# Designing a nanobody against a Microbispora anti-sigma factor antagonist

The target was an anti-sigma factor antagonist from Microbispora.

Target sequence, possibly one domain of the protein: MVALMKDLRVTTNLHPPFTIITVTGELDAASQHLVREAAETPLTRPDVRLLFDLTHLDFIDSSGMDVILDCYSRLDQAGRVAVCGLSAHQQRLFDLMGITGRIPTYPTLQDALTYGAEP

Starting nanobody, numbered sequentially along the chain: QVQLVESGGGSVQAGGSLRLSCAASGVTSSSYSLGWFRQAPGKQREFVAAIVVPIDSTYYADSVKGRFTITRDNAKNTMYLQMDSLKPEDTAVYYCNADLFDDSDELYSYWGQGTQVTVSS

The predicted pose of the binder on its target:
Amino acid sequence: MVALMKDLRVTTNLHPPFTIITVTGELDAASQHLVREAAETPLTRPDVRLLFDLTHLDFIDSSGMDVILDCYSRLDQAGRVAVCGLSAHQQRLFDLMGITGRIPTYPTLQDALTYGAEP
Amino acid sequence: QVQLVESGGGSVQAGGSLRLSCAASGVTSSSYSLGWFRQAPGKQREFVAAIVVPIDSTYYADSVKGRFTITRDNAKNTMYLQMDSLKPEDTAVYYCNADLFDDSDELYSYWGQGTQVTVSS
């Protein structure tokens, strides 16, 4: 059997108060470096607020989730990382790994921009 | 050793109901997910429903919301999937799944052997 892998695409967009990192495709150990690279410049600013838009994410494993946790840790855990757009399956994994106790998740990008922008 | 034993599959007419059971044993993690995935011929395995323990949050794929209900019997460590208003599109092999998060921050997935559900027009 030949496994089909979709290319991971990562884009960064400023939408104050957030820097939005949009991830499309499969986020795993083989592709996670692309998200880490996209986060490098935003993470040089200690007041940055990152929003991971995962609406079009097809797959994520523990390696992919670790990237988000690493960003959270580097920003000194001050509520500066949020996630949106998780499917029910992905939300289950985030809940299972305890990520949602540390990093807020929103059903949609619009919800995150509306409710997550609060000071 | 984690072991997952499914039962309750079968054939039913469209609009009918089936109840799947999955008995889990050997789970030593304090936090884990029990759930169901399904795979139709020629398609990728897709998520159906799950419960995360111990918080008991439930999760459903959009395609089954309002028709399927997942429950758990704590005393038996058994999970049930009540499938109502079945459609031909629900025809698939249904797999019980356990996802465990261990002390090394690794996610481990375990799978049952699968049970066939067939919904006729």

All structures and binding effects here were computed rather than measured, and they may be mistaken.

## Y32L/D105E

The first mutant, Y32L/D105E, performed about as well in silico as the starting design, which remained the working design. In the binder's CDR1, position 32 only grazed target L96, as tyrosine or as leucine. In CDR3, D105 had brushed target S62, while the longer E105 lay near a like charge, target D66. Neither mutation added a useful contact.

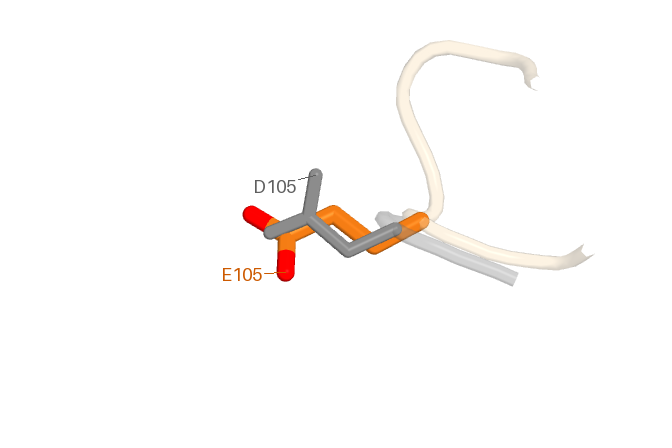
Binder mutation D105E, with the old side chain gray and the new one orange; target residues are blue in close-ups, but none is near enough to appear here. Here and below, any dashes link polar atoms that lie close in one sampled model; a bond that most other predictions lack is treated as absent in the text.

## Y59S/F101G

For Y59S/F101G, the predicted effect was strongly negative. Binder Y59, in CDR2, had rested against target Q91, R92 and D95 and hydrogen-bonded to D95. Binder F101, in CDR3, had covered target L96 and M97. With both rings gone, the mutant had no reliable docked position, and either loss could have been responsible.

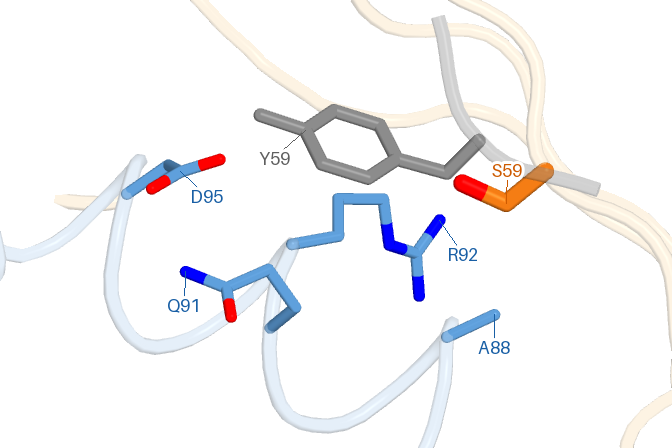
Binder Y59S with target A88, Q91, R92 and D95.

## Y59M

Y59M alone underperformed badly in silico, leaving the binding geometry uncertain. Methionine is sizeable and greasy, but it offers neither a flat ring to lay against target Q91 and R92 nor a hydroxyl for D95. That suggested bulk alone was not enough here.

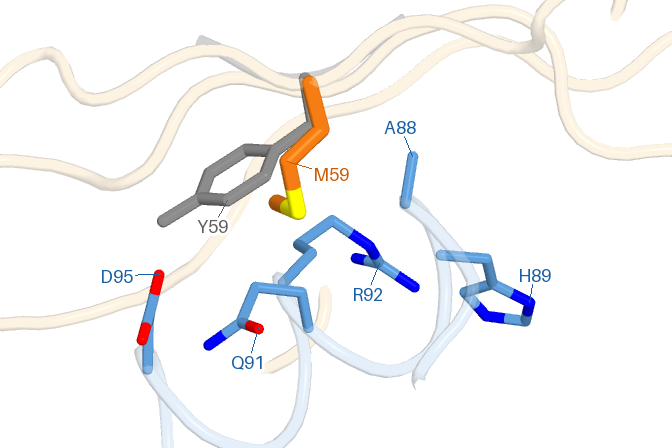
Binder Y59M, laid onto the earlier pose, with target A88, H89, Q91, R92 and D95.

## N97D

N97D was expected to hurt considerably. Binder N97, in CDR3, had only skimmed target R92, and an acid beside an arginine sounds attractive. Yet no dependable complex emerged. Binder D99 already formed a salt bridge with that arginine, so perhaps a second aspartate crowded it with negative charge.

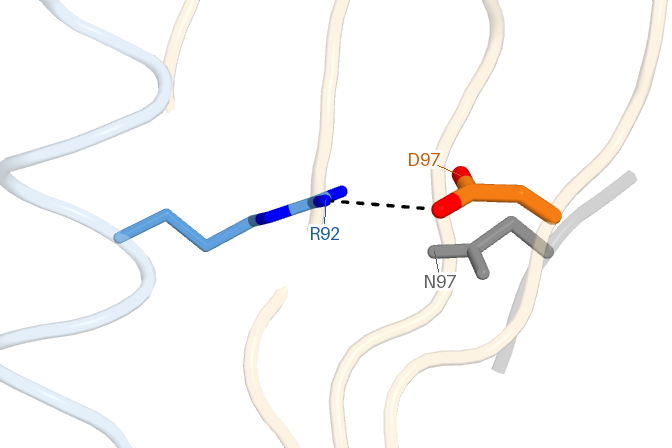
Binder N97D with target R92.

## V52A

The predicted effect of V52A was large and negative. Binder V52, in CDR2, had sat against target L96, one branched hydrophobic side chain meeting another. Alanine has two fewer carbons and probably could not fill that space, though the mutant could not be placed well enough to tell.

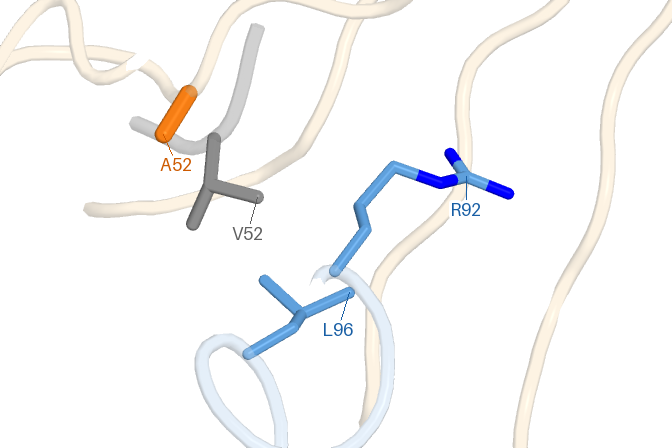
Binder V52A with target R92 and L96.

## Y59V/L107R

Y59V/L107R fell far short of the working design in silico and found no convincing fit. Valine gave up the tyrosine's ring and its hydrogen bond to target D95. Arginine put a charge in CDR3 where binder L107 had lightly touched target L93 and L96. Both looked chemically unfavorable, but their costs could not be separated.

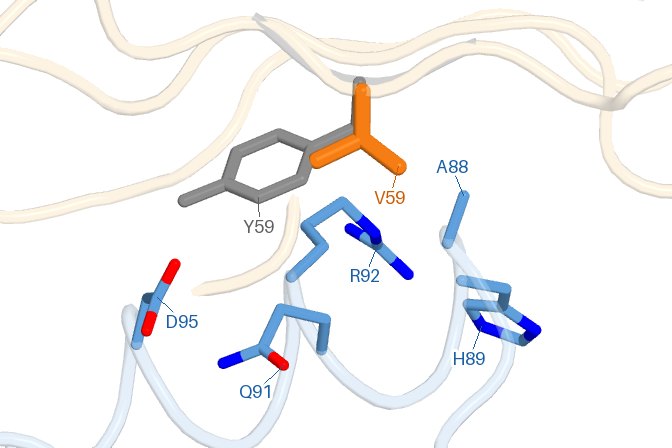
Binder Y59V, laid onto the earlier pose, with target A88, H89, Q91, R92 and D95.

## S33Q

S33Q was expected to hurt a great deal. Binder S33, in CDR1, had nestled against target R92 and hydrogen-bonded to it. Glutamine can make hydrogen bonds too, but it is much longer, and the mutant did not settle into a credible pose. There may simply have been too little room.

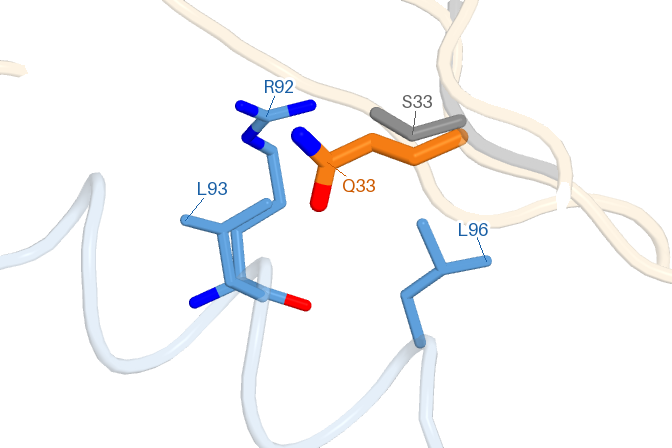
Binder S33Q, laid onto the earlier pose, with target R92, L93 and L96.

## S57R

S57R outperformed the working design in silico and took its place. Binder S57, in CDR2, had made no consistent contact with the target. Arginine reached across to form a salt bridge with target D95, already a partner of binder Y59. Binder S31 also gained a hydrogen bond to the backbone of target L96. The likely benefit was a new charge pair that displaced no established contact.

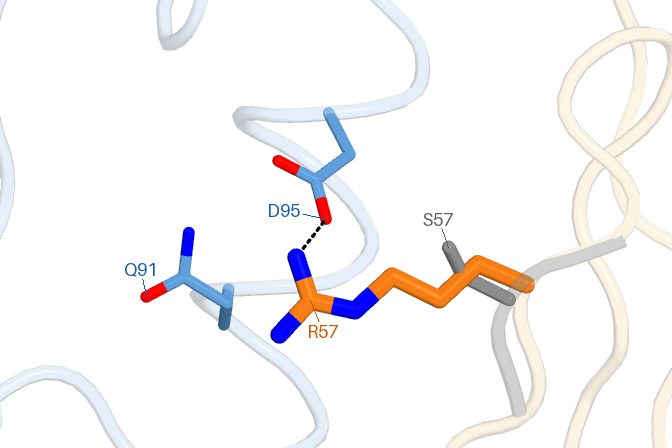
Binder S57R with target Q91 and D95.

## N97D/D99E

With N97D/D99E, the predicted effect was positive, and this mutant became the working design, keeping R57. The salt bridge to target R92 changed hands: binder D97 now made it, while E99 lay against target L93. Binder S31 lost its recent hydrogen bond, and framework residue F47 no longer leaned on target R92.

Why would N97D fare so differently this time? Possibly the extra methylene of E99 let that side chain turn aside, leaving the arginine to D97. But R57 was also new since the earlier attempt, and D99E was never tested alone, so the credit stayed with the combination.

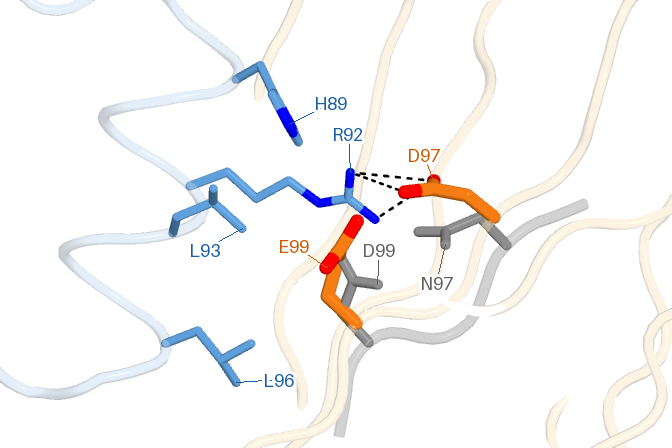
Binder N97D/D99E with target H89, R92, L93 and L96.

## S31V/R57S

S31V/R57S underperformed by a wide margin in silico, with no trustworthy placement on the target. Binder S31 had been only a glancing neighbor of target L96, whereas R57 had both lain against target D95 and paired with its charge. Losing that salt bridge was a plausible cause, although the valine may have contributed.

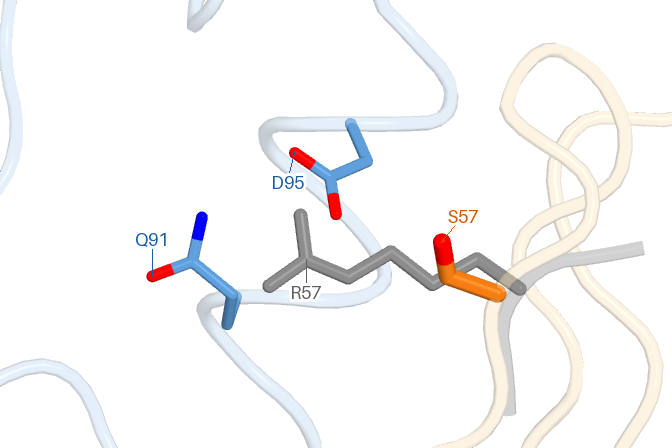
Binder R57S, laid onto the earlier pose, with target Q91 and D95.

## V52L/L100G

The predicted effect of V52L/L100G was sharply negative, and the pose was unresolved. Binder V52 had been in firm contact with target L96, while L100, in CDR3, had just brushed it. Leucine might have overfilled the valine's space, or glycine might have loosened the loop. Together with V52A, this hinted at a narrow size preference at position 52.

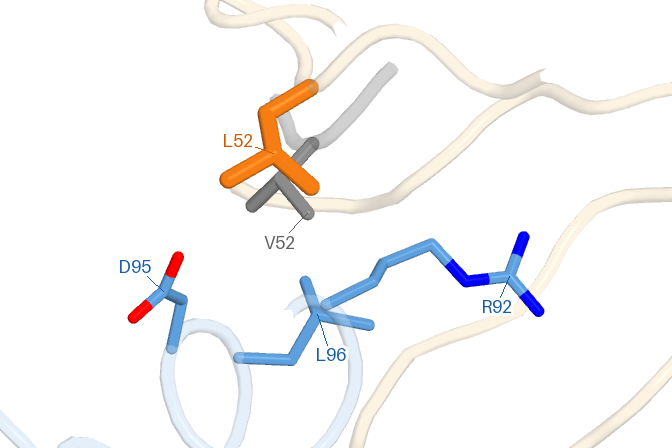
Binder V52L with target R92, D95 and L96.

## S33N

S33N was expected to hurt severely. In the working design, binder S33 pressed against target R92 and made hydrogen bonds to it, one involving the backbone. Asparagine is shorter than glutamine, yet it too gave no believable complex. Polarity apparently could not replace the close fit of serine.

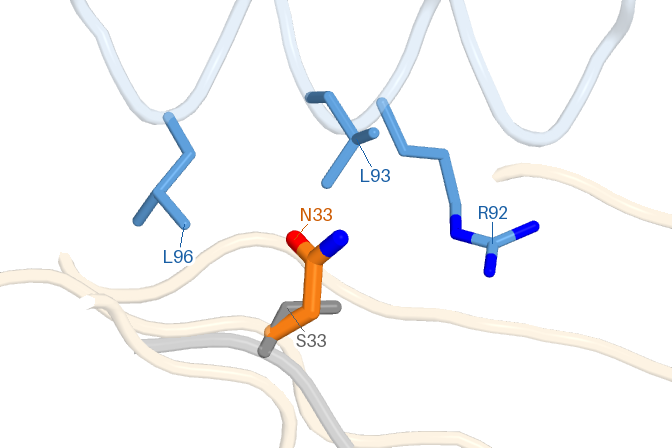
Binder S33N with target R92, L93 and L96.

## S33T/D97N

S33T/D97N also underperformed heavily in silico and lacked a well-defined binding mode. Both mutations affected the binder's hold on target R92. Threonine kept a hydroxyl but added a methyl group in a seemingly tight spot, while asparagine removed the charge behind the salt bridge. Either might have been enough.

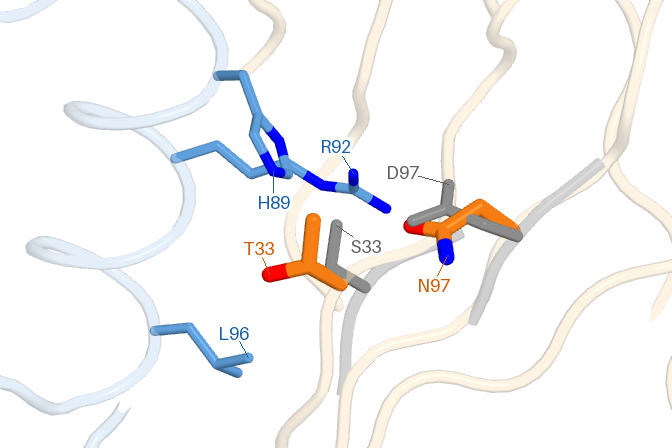
Binder S33T/D97N, laid onto the earlier pose, with target H89, R92 and L96.

## G35N/F101Y

For G35N/F101Y, the predicted effect was very negative, and the docking was unreliable. Binder G35, in CDR1, had been at the edge of contact with target R92, so a side chain there could have intruded on the arginine. Tyrosine added a polar hydroxyl to the ring that had covered target L96 and M97. The pairing left open which mattered more.

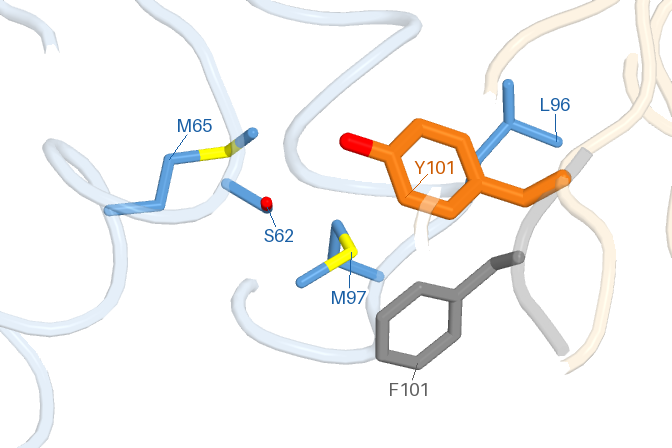
Binder F101Y with target S62, M65, L96 and M97.

## I55V

I55V was expected neither to help nor to hurt appreciably, and it was not carried forward. Binder position 55, in CDR2, had no lasting contact with the target before or after, so trimming one carbon presumably mattered little. Binder F47 regained its contact with target R92, with no evident benefit.

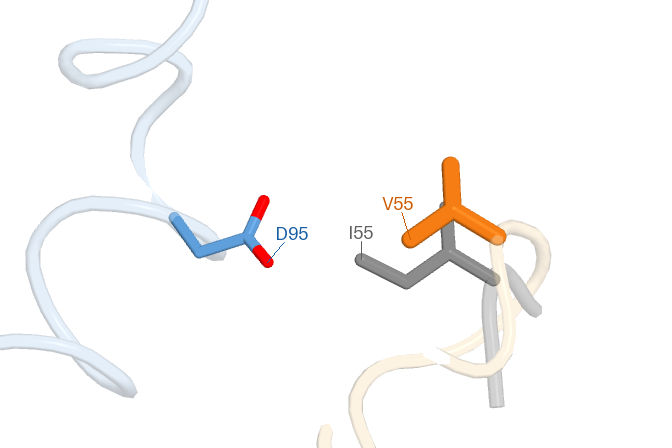
Binder I55V with target D95.

## Y59D/E99M

Y59D/E99M greatly underperformed the working design in silico. This time the new contacts could be read. Binder D59 still touched target Q91, but it lost the tyrosine's contact with R92 and its hydrogen bond to D95, and it put a negative charge near that target aspartate.

Binder M99 lay against target R92 as well as L93, and binder V52 picked up target D95. Repulsion and the missing ring probably outweighed this extra packing, though methionine's own effect was unknown.

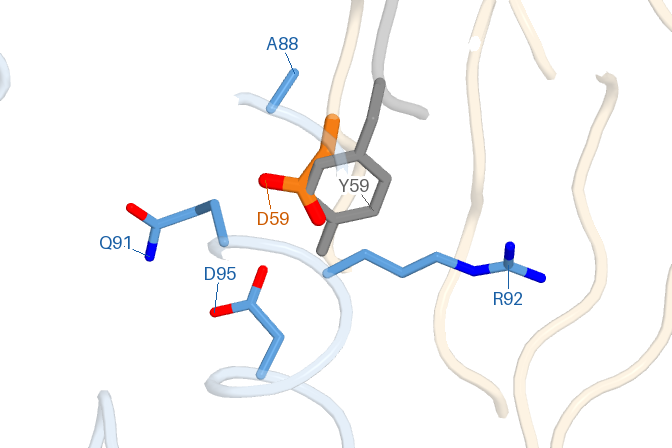
Binder Y59D with target A88, Q91, R92 and D95.

## S33F/D105K

S33F/D105K was expected to hurt substantially, and no clear bound arrangement was found. Binder D105 had no regular target contact in the working design. That made the phenylalanine the likelier culprit: it replaced the serine hydroxyl beside target R92 with a bulky ring, where smaller substitutions had already fared poorly.

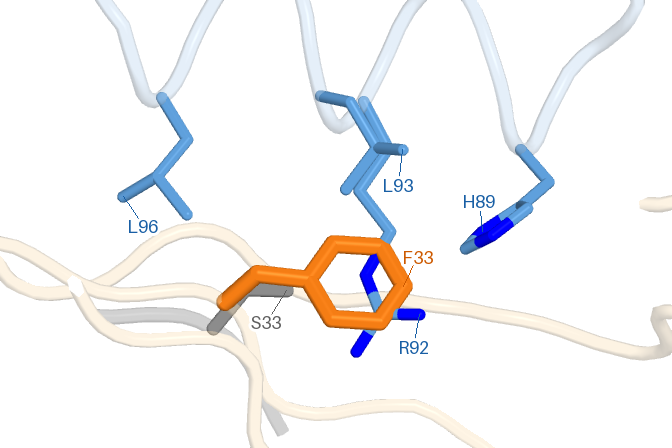
Binder S33F, laid onto the earlier pose, with target H89, R92, L93 and L96.

## S31T/F101L

S31T/F101L outperformed the working design in silico, and both mutations were kept. Binder T31 grazed target L96 much as serine had. Binder L101 stayed against target M97 but gave up the phenylalanine's contact with L96. Position 101 therefore did not seem to need a ring. These contacts did not explain the gain, and neither mutation was tested alone.

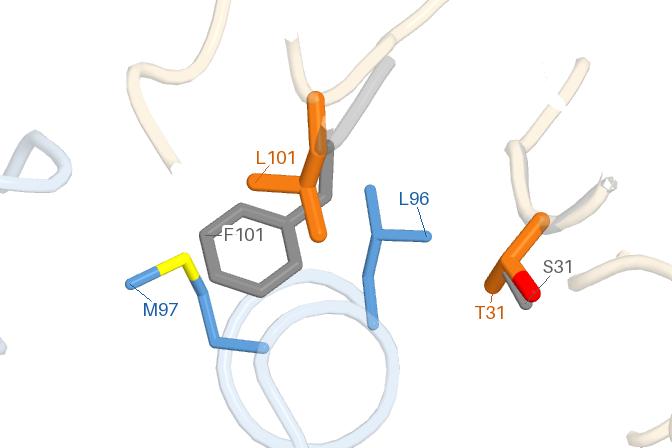
Binder S31T/F101L with target L96 and M97.

## The resulting design

That last mutant was the best overall, carrying S31T/S57R/N97D/D99E/F101L. It far outperformed the starting nanobody in silico, although its predicted interface was only moderately certain.

Final sequence: QVQLVESGGGSVQAGGSLRLSCAASGVTSSTYSLGWFRQAPGKQREFVAAIVVPIDRTYYADSVKGRFTITRDNAKNTMYLQMDSLKPEDTAVYYCDAELLDDSDELYSYWGQGTQVTVSS

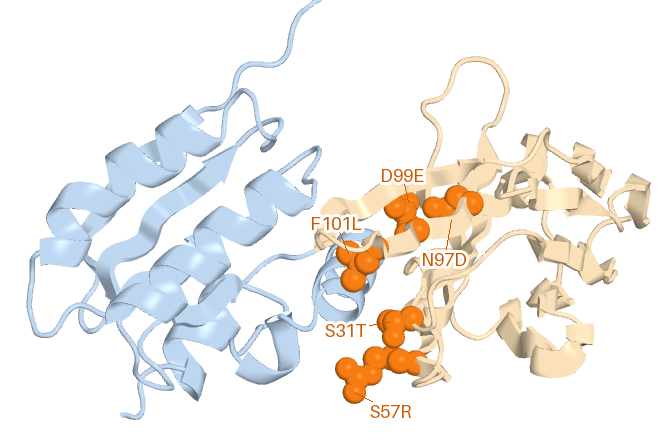
The whole final complex, with the target pale blue, the binder pale orange and the side chains that differ from the start as orange spheres.

## What the predictions favored for this target

The modelled site was helical and centered on target R92 and D95. Around R92, the predictions favored a small, hydrogen-bonding serine at binder position 33 and an aspartate at 97 for the salt bridge, with binder A50 tucked alongside. The aspartate was favored only in designs that also had E99 and R57. For target D95, they favored an arginine at binder position 57 to pair with its charge, and a tyrosine at 59 to hydrogen-bond to it while covering target Q91 and R92.

Nonpolar packing surrounded these contacts. Binder V52 met target L96, L101 met M97, and the stem of E99 plausibly supplied its contact with L93. Binder L107 lay against target L93 and L96 and, like E106, hydrogen-bonded to target S62, in its case through the backbone. Framework residues F37 and F47 covered target H89, with F47 also reaching A88, though neither was ever varied.

The predictions argued most clearly against enlarging binder S33, shrinking V52 or replacing Y59. More tentatively, they discouraged an acid facing target D95 and aspartates at both binder positions 97 and 99. Binder positions 32, 55 and 105 tolerated the mild changes tried, with little expected gain.